# Substitutions in a minibinder against plant pyridoxal kinase

The target was pyridoxal kinase from Viridiplantae.

Target sequence: MAPPPILSLALPSETGRVLSIQSHTVQGYVGNKSAVFPLQLLGYDVDPINSVQFSNHTGYPSFKGQVLNGQQLWDLVEGLAANDLLFYTHLLTGYIGSVSFLKTVLEVVEKLRSINPGLIYVCDPVMGDEGKLYVPMELVSVYREKVVPVASMLTPNQFEVEQLTGLRYGGLSTGTTSL

Starting binder: MKIYDDDDDDDVSVYELNGKYIYLFKTKKSVFAMISNKDEKTIKQIAKEFKKNRSSESSAELKALLKALAIELSS

Backbone model:
Amino acid sequence: MAPPPILSLALPSETGRVLSIQSHTVQGYVGNKSAVFPLQLLGYDVDPINSVQFSNHTGYPSFKGQVLNGQQLWDLVEGLAANDLLFYTHLLTGYIGSVSFLKTVLEVVEKLRSINPGLIYVCDPVMGDEGKLYVPMELVSVYREKVVPVASMLTPNQFEVEQLTGLRYGGLSTGTTSL
Amino acid sequence: MKIYDDDDDDDVSVYELNGKYIYLFKTKKSVFAMISNKDEKTIKQIAKEFKKNRSSESSAELKALLKALAIELSS
């Protein structure tokens, strides 16, 4: 069996640093739990900020947990900045449940780019699936008008493409939305 | 607005809207997408690698793979 690529990526310097603002669940392979390990195997330094800490994904009948708000997100970013630790090559974002948090994420993008103008922002614009919005409609507008112009790449499902573009794509099934 | 289908890859459709490209990738259970201003070569490389590794039937695993490829190949 071939060795994993992480052995070649354990070396310093040219491996990127990823700030990953996504959900955390105790049980389940979603959000940061599903994103951090593959990136670490590729040799990235990955610093997760958990936008929520839930028992499980919200597709179950119930869940419990805590939600990080925009001020708490900004406090973490300021803490990193105060210690000269806010240099990242990539920003990765996933589920965001409120307009105020998403607006704070946009401020984070600007701050990261002020330090590294080459920052690559990959956005998973989690909004819904199969004709159902899981988020407030105001959040859709912020994604369309404010996030799309500044993101380097977005990874929507088919429903989310329709929300971002105003176009309707056939009746094909879309992927499961992650929190 | 649809611009063209990729004749070399029937599972991938490409559209252009407002200076961004929209790439749709069909999998066994789902359609995944990327929207990017990155050059077409980079996006096609990501799509090619995604297709090679899409034997998983878990949508969560497939989305994690797509995000990891976006990070790796956009660097």

All structures and outcomes here were computed predictions of the interface, and none was checked by experiment.

## 1. S36→N + I43→T + I71→E

The first mutant, S36→N + I43→T + I71→E, was expected to hurt binding badly, so the starting design remained the incumbent. It could not be placed reliably on the target, leaving only the old contacts as a guide. Binder I71, on helix 2, had nestled among target L39, Y44, H90 and V122, and burying a carboxylate there was probably costly. However, binder S36 on strand 3 had hydrogen-bonded to the target's S152 backbone, and both it and I43 on helix 1 had touched target M153, so the blame could be shared.

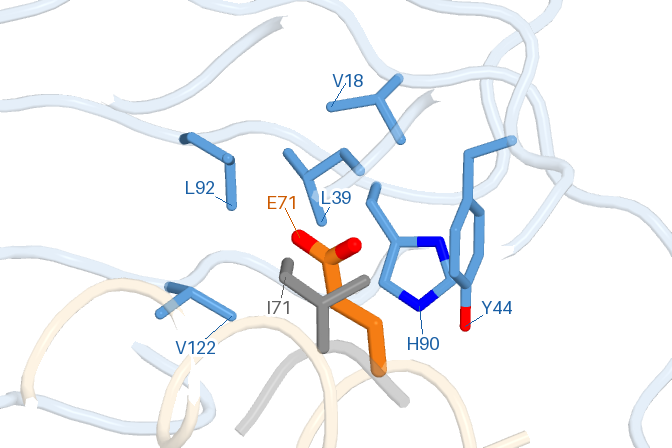
Binder I71→E among target L39, Y44, H90 and V122, with the old side chain gray, the new one orange and target residues blue. These views use one predicted model apiece and draw its polar contacts as dashes; only those that persist from model to model count as bonds in the text.

## 2. A68→I

A68→I, on helix 2, was expected to help, and this mutant became the incumbent. The alanine had only grazed target P38, L39 and L42, whereas isoleucine rested against A35, P38 and L39 on that target helix. The larger aliphatic group apparently filled a hydrophobic gap. Elsewhere, binder V31 gained a backbone hydrogen bond with target Q158, and binder K63 a salt bridge with target E160.

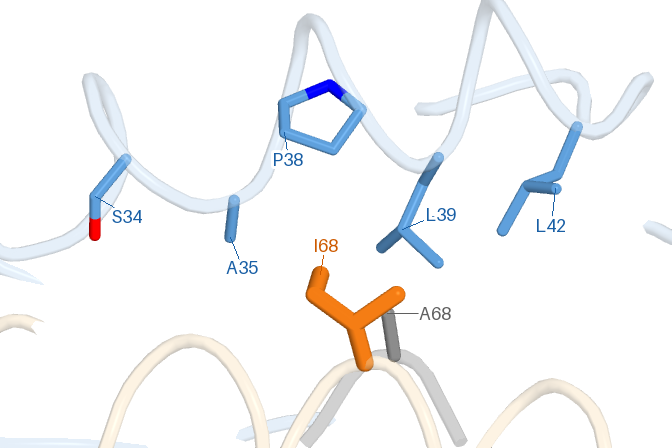
Binder A68→I beside target A35, P38, L39 and L42.

## 3. I46→L + K63→G + I68→Y

Together, I46→L + K63→G + I68→Y were expected to hurt severely and were dropped. No trustworthy binding mode emerged. Glycine removed the binder lysine that had formed salt bridges with target D124 and E160, and it may also have loosened helix 2. Tyrosine could have been too bulky for the space I68 had filled, while the leucine on helix 1 altered a side chain that had leaned on target M153. These effects could not be separated.

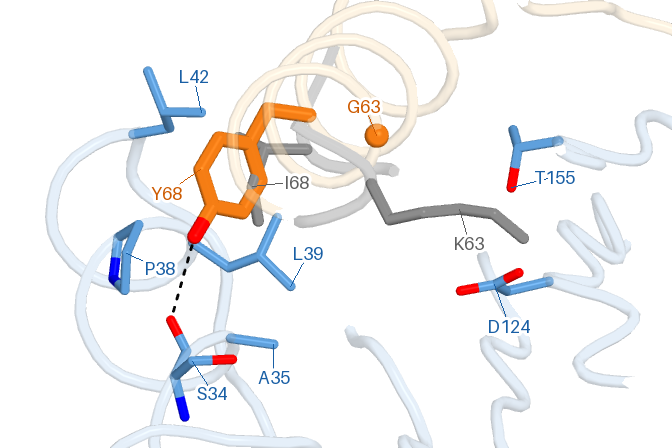
Binder I68→Y and K63→G with target A35, P38, L39, D124 and T155.

## 4. S13→D

Binding was expected to stay much the same with S13→D, and the incumbent stood. Neither serine nor aspartate at this strand 1 position made lasting contact with the target, so the new charge presumably had little to act on.

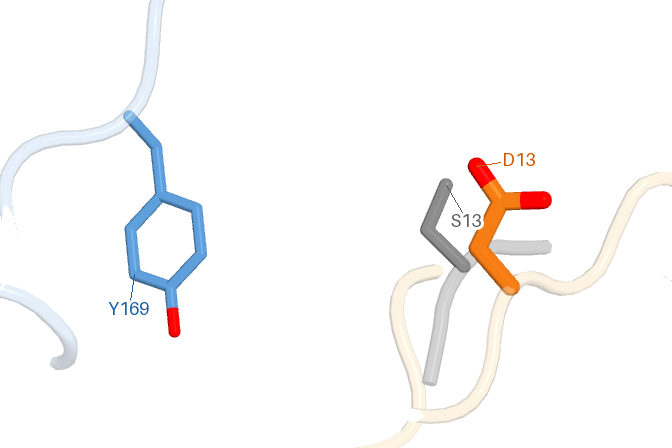
Binder S13→D with target Y169.

## 5. Y15→H + A33→Q + I68→F

The mutant Y15→H + A33→Q + I68→F was expected to hurt greatly and was not kept. Again, no dependable complex was obtained. Binder Y15 had lacked a stable contact in the incumbent, making the other sites likelier suspects. Binder A33, on strand 3, had lain against target P156 and paired with its backbone, perhaps leaving no room for glutamine. An aromatic ring at binder position 68 had once more accompanied a large loss, though never as the sole change.

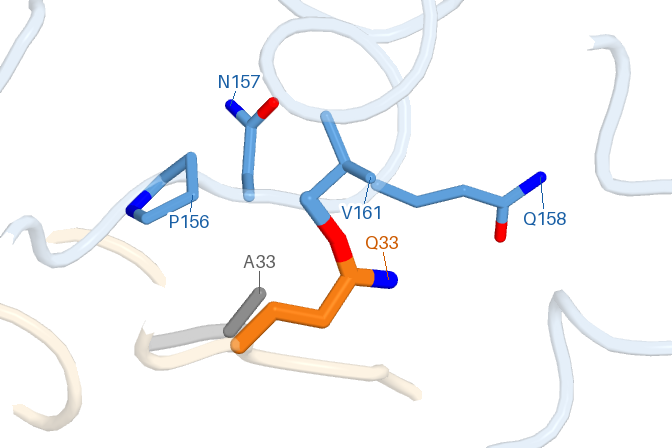
Binder A33→Q beside target P156, N157, Q158 and V161.

## 6. M1→V + L24→F + K26→M

M1→V + L24→F + K26→M was expected to hurt, leaving the incumbent in place. On strand 2, binder F24 kept the leucine's contact with target Y169 and also reached target V161. The substitutions at binder positions 1 and 26 gave up only glancing contacts, with target L167 and Y169 respectively. These small differences did not readily explain the loss.

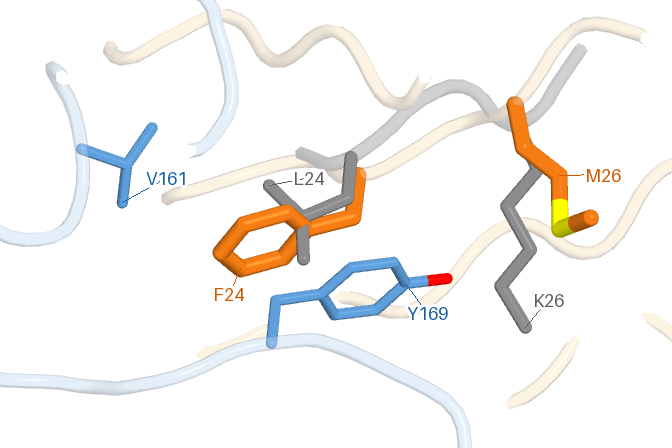
Binder L24→F and K26→M with target V161 and Y169.

## 7. L17→W + F32→L + E72→A

The combination L17→W + F32→L + E72→A was expected to help a great deal, and all three substitutions were carried forward. On strand 1, binder L17 had rested on target T165, while the broad indole of tryptophan covered V148 and L164 as well. Binder L32, like the phenylalanine before it, only brushed target P156 and N157. On helix 2, A72 lost the glutamate's hydrogen bond to target Y44 and sat lightly against target L42 and Y44.

Extra nonpolar burial by the tryptophan was the most visible explanation, but it was never tested alone, and removing a charge beside a hydrophobic patch may also have contributed.

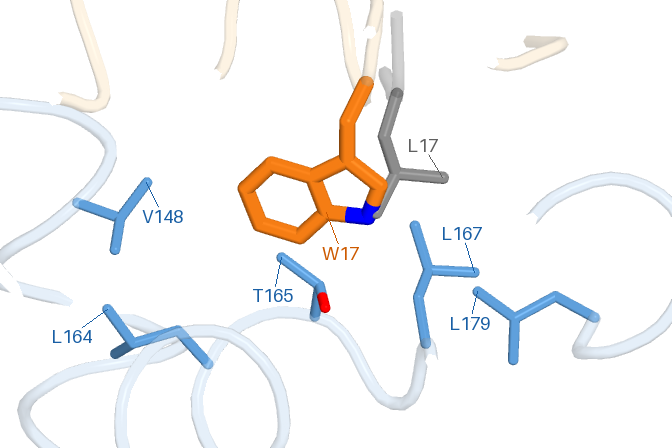
Binder L17→W with target V148, L164, T165, L167 and L179.

## 8. M1→G + Y4→F + V31→I

Expected to help further, M1→G + Y4→F + V31→I became the next incumbent. Binder loop positions 1 and 4 had no persistent target contact before or after. On strand 3, I31 preserved the valine's backbone hydrogen bond with target Q158 and its contact with target Y169, and now also packed against Q158. A snugger fit beside the paired backbones was a plausible cause, although the loop substitutions could have acted indirectly.

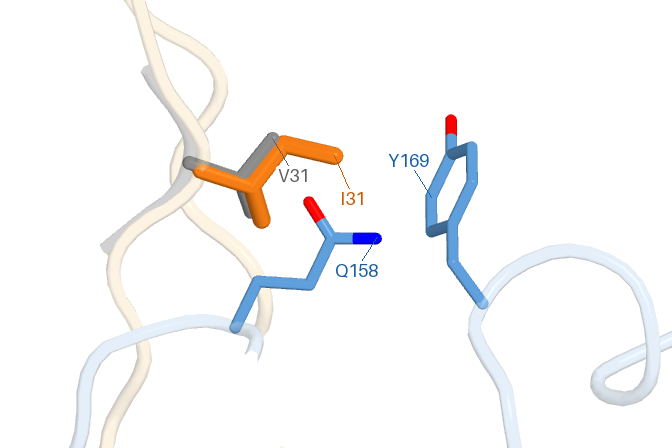
Binder V31→I with target Q158 and Y169.

## 9. S74→T

S74→T was expected to make no real difference and was not retained. Near the end of helix 2, the serine had just reached target I120, and threonine, with its added methyl group, made fuller contact. That small gain seemed to count for little.

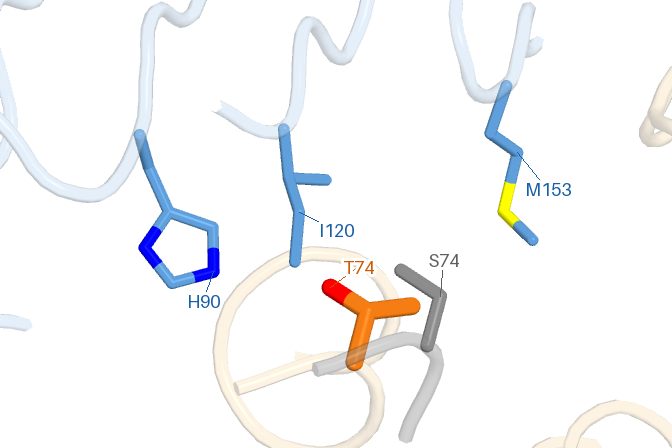
Binder S74→T near target H90, I120 and M153.

## 10. K29→D

The charge reversal K29→D was expected to hurt, so the lysine stayed. Neither residue engaged the target steadily from this binder loop. Farther away, binder W17 lost contact with target L164 and binder M34 with target T155, while new contacts appeared at target S152 and M153. A change in loop conformation or long-range electrostatics was possible, but the contacts gave no clear answer.

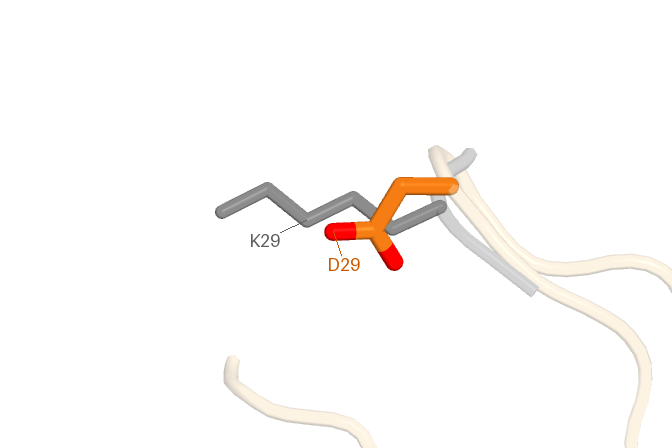
Binder K29→D, with no target residue near enough to be drawn.

## 11. K2→V + I43→L + A64→T

With K2→V + I43→L + A64→T, binding was expected to be about unchanged, and the incumbent held. Binder T64, on helix 2, packed against and hydrogen-bonded to target S34, which alanine had scarcely reached. Binder position 2 still had no regular partner, and position 43 still skimmed target M153. The binder shifted, however, separating its I22 from target V161 and its I68 from target A35, so gains and losses may have cancelled.

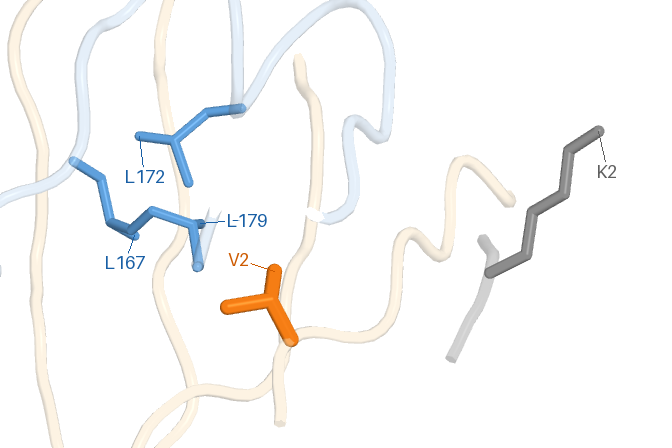
Binder K2→V with target L167, L172 and L179, the old binder superimposed on the new pose.

## 12. A60→H + K67→S + S74→T

A60→H + K67→S + S74→T, all on helix 2, was expected to hurt and was set aside. Binder K67 had stretched along target L92 and T155, forming a salt bridge with D124 and a hydrogen bond to Q22. Serine offered only a hydrogen bond to target T155, and the binder moved on the surface.

New contacts, from binder H60 to target V30 and from binder T74 to target H90 and I120, did not compensate. Since S74→T alone had been neutral, losing the lysine's reach and charge seemed the likeliest cause, though the histidine could not be cleared.

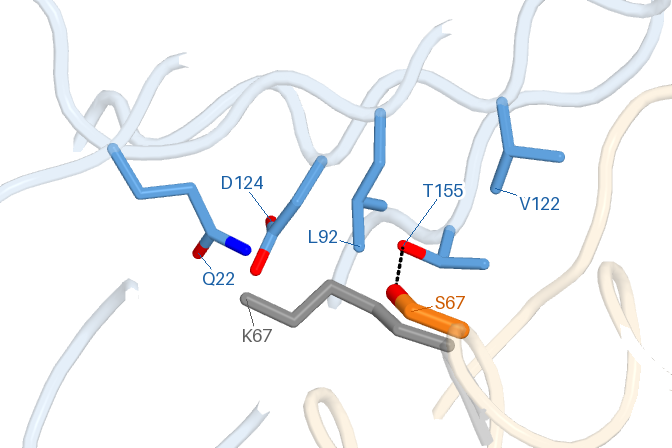
Binder K67→S among target Q22, L92, V122, D124 and T155.

## 13. K2→V + A33→G + K67→S

K2→V + A33→G + K67→S was expected to hurt substantially, and the incumbent was retained. Binder S67 again traded the lysine's network around target D124 for a hydrogen bond to T155. Binder G33 kept its backbone hydrogen bond with target P156 but no longer packed against that residue, and binder position 2 remained disengaged. Helix 2 and strand 3 had thus both given up contacts, which could account for the size of the loss.

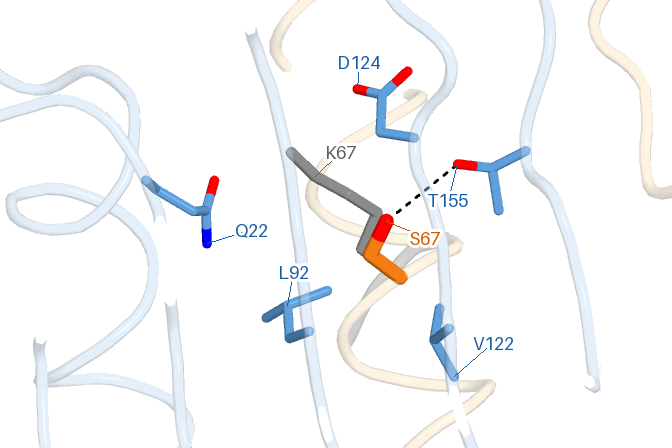
Binder K67→S with target Q22, L92, V122, D124 and T155.

## 14. A33→G

On its own, A33→G was expected to hurt, though less than the preceding mutant, and it too was discarded. The backbone hydrogen bond with target P156 survived while the packing disappeared. Alanine's methyl group probably fitted closely against the proline, and glycine's flexibility may also have weakened the strand. The heavier loss in mutant 13 was consistent with an added cost from K67→S.

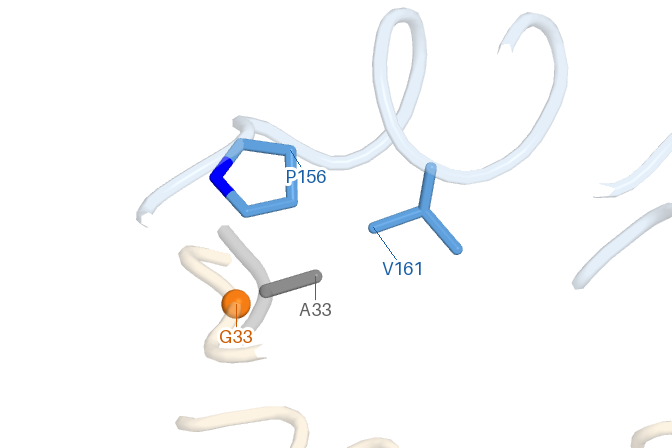
Binder A33→G beside target P156 and V161.

## 15. A33→R

At the same position, A33→R was expected to hurt markedly, and alanine was kept. Arginine reached target N157, Q158 and V161 but lost both the packing and the backbone hydrogen bond with P156. The binder was displaced, taking its W17, I22 and L24 off target L164, V161 and Y169 respectively. Taken with glycine and, less directly, glutamine, this suggested a site that needed a side chain but had room for only a small one.

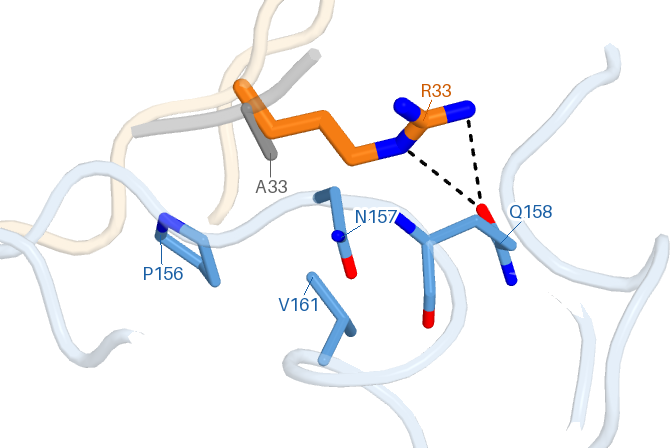
Binder A33→R with target P156, N157, Q158 and V161.

## The final design and what the predictions favored

The best design was mutant 8, which was predicted to bind far better than the start. It carried M1→G + Y4→F + L17→W + V31→I + F32→L + A68→I + E72→A.

Final binder: GKIFDDDDDDDVSVYEWNGKYIYLFKTKKSILAMISNKDEKTIKQIAKEFKKNRSSESSAELKALLKILAIALSS

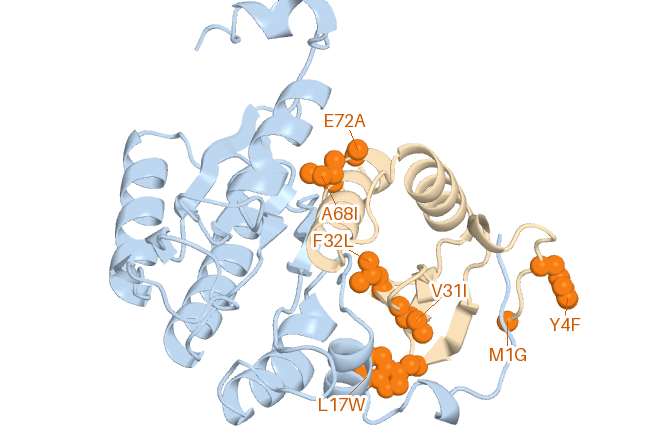
The whole final complex, with the target pale blue, the binder pale orange and side chains that differ from the start as orange spheres.

The predictions favored a binder strand paired closely with the target backbone, with binder I31, A33 and I35 hydrogen-bonded to target Q158, P156 and L154. Alanine suited the central position best of those tried, flanked in the pairing by branched aliphatic residues. Nonpolar side chains surrounded this strand: a large aromatic at binder position 17 covered target V148, L164 and T165, binder I22 and L24 met target V161 and Y169, and binder M34 and I46 met target M153.

On helix 2, the models favored aliphatic residues at binder positions 68 and 71, facing the hydrophobic surface around target P38, L39, Y44 and V122. Long, positively charged side chains at binder positions 63 and 67 complemented target D124, with K63 also reaching target E160. The case for I68 came from a single substitution, while that for W17, I31, K63, K67 and I71 rested on contacts and combined mutants.

The predictions argued directly against glycine or arginine at binder position 33 and aspartate at 29. More tentatively, they disfavored glutamine at 33, an aromatic ring at 68, an acidic residue at 71, and shortening the lysine at either 63 or 67.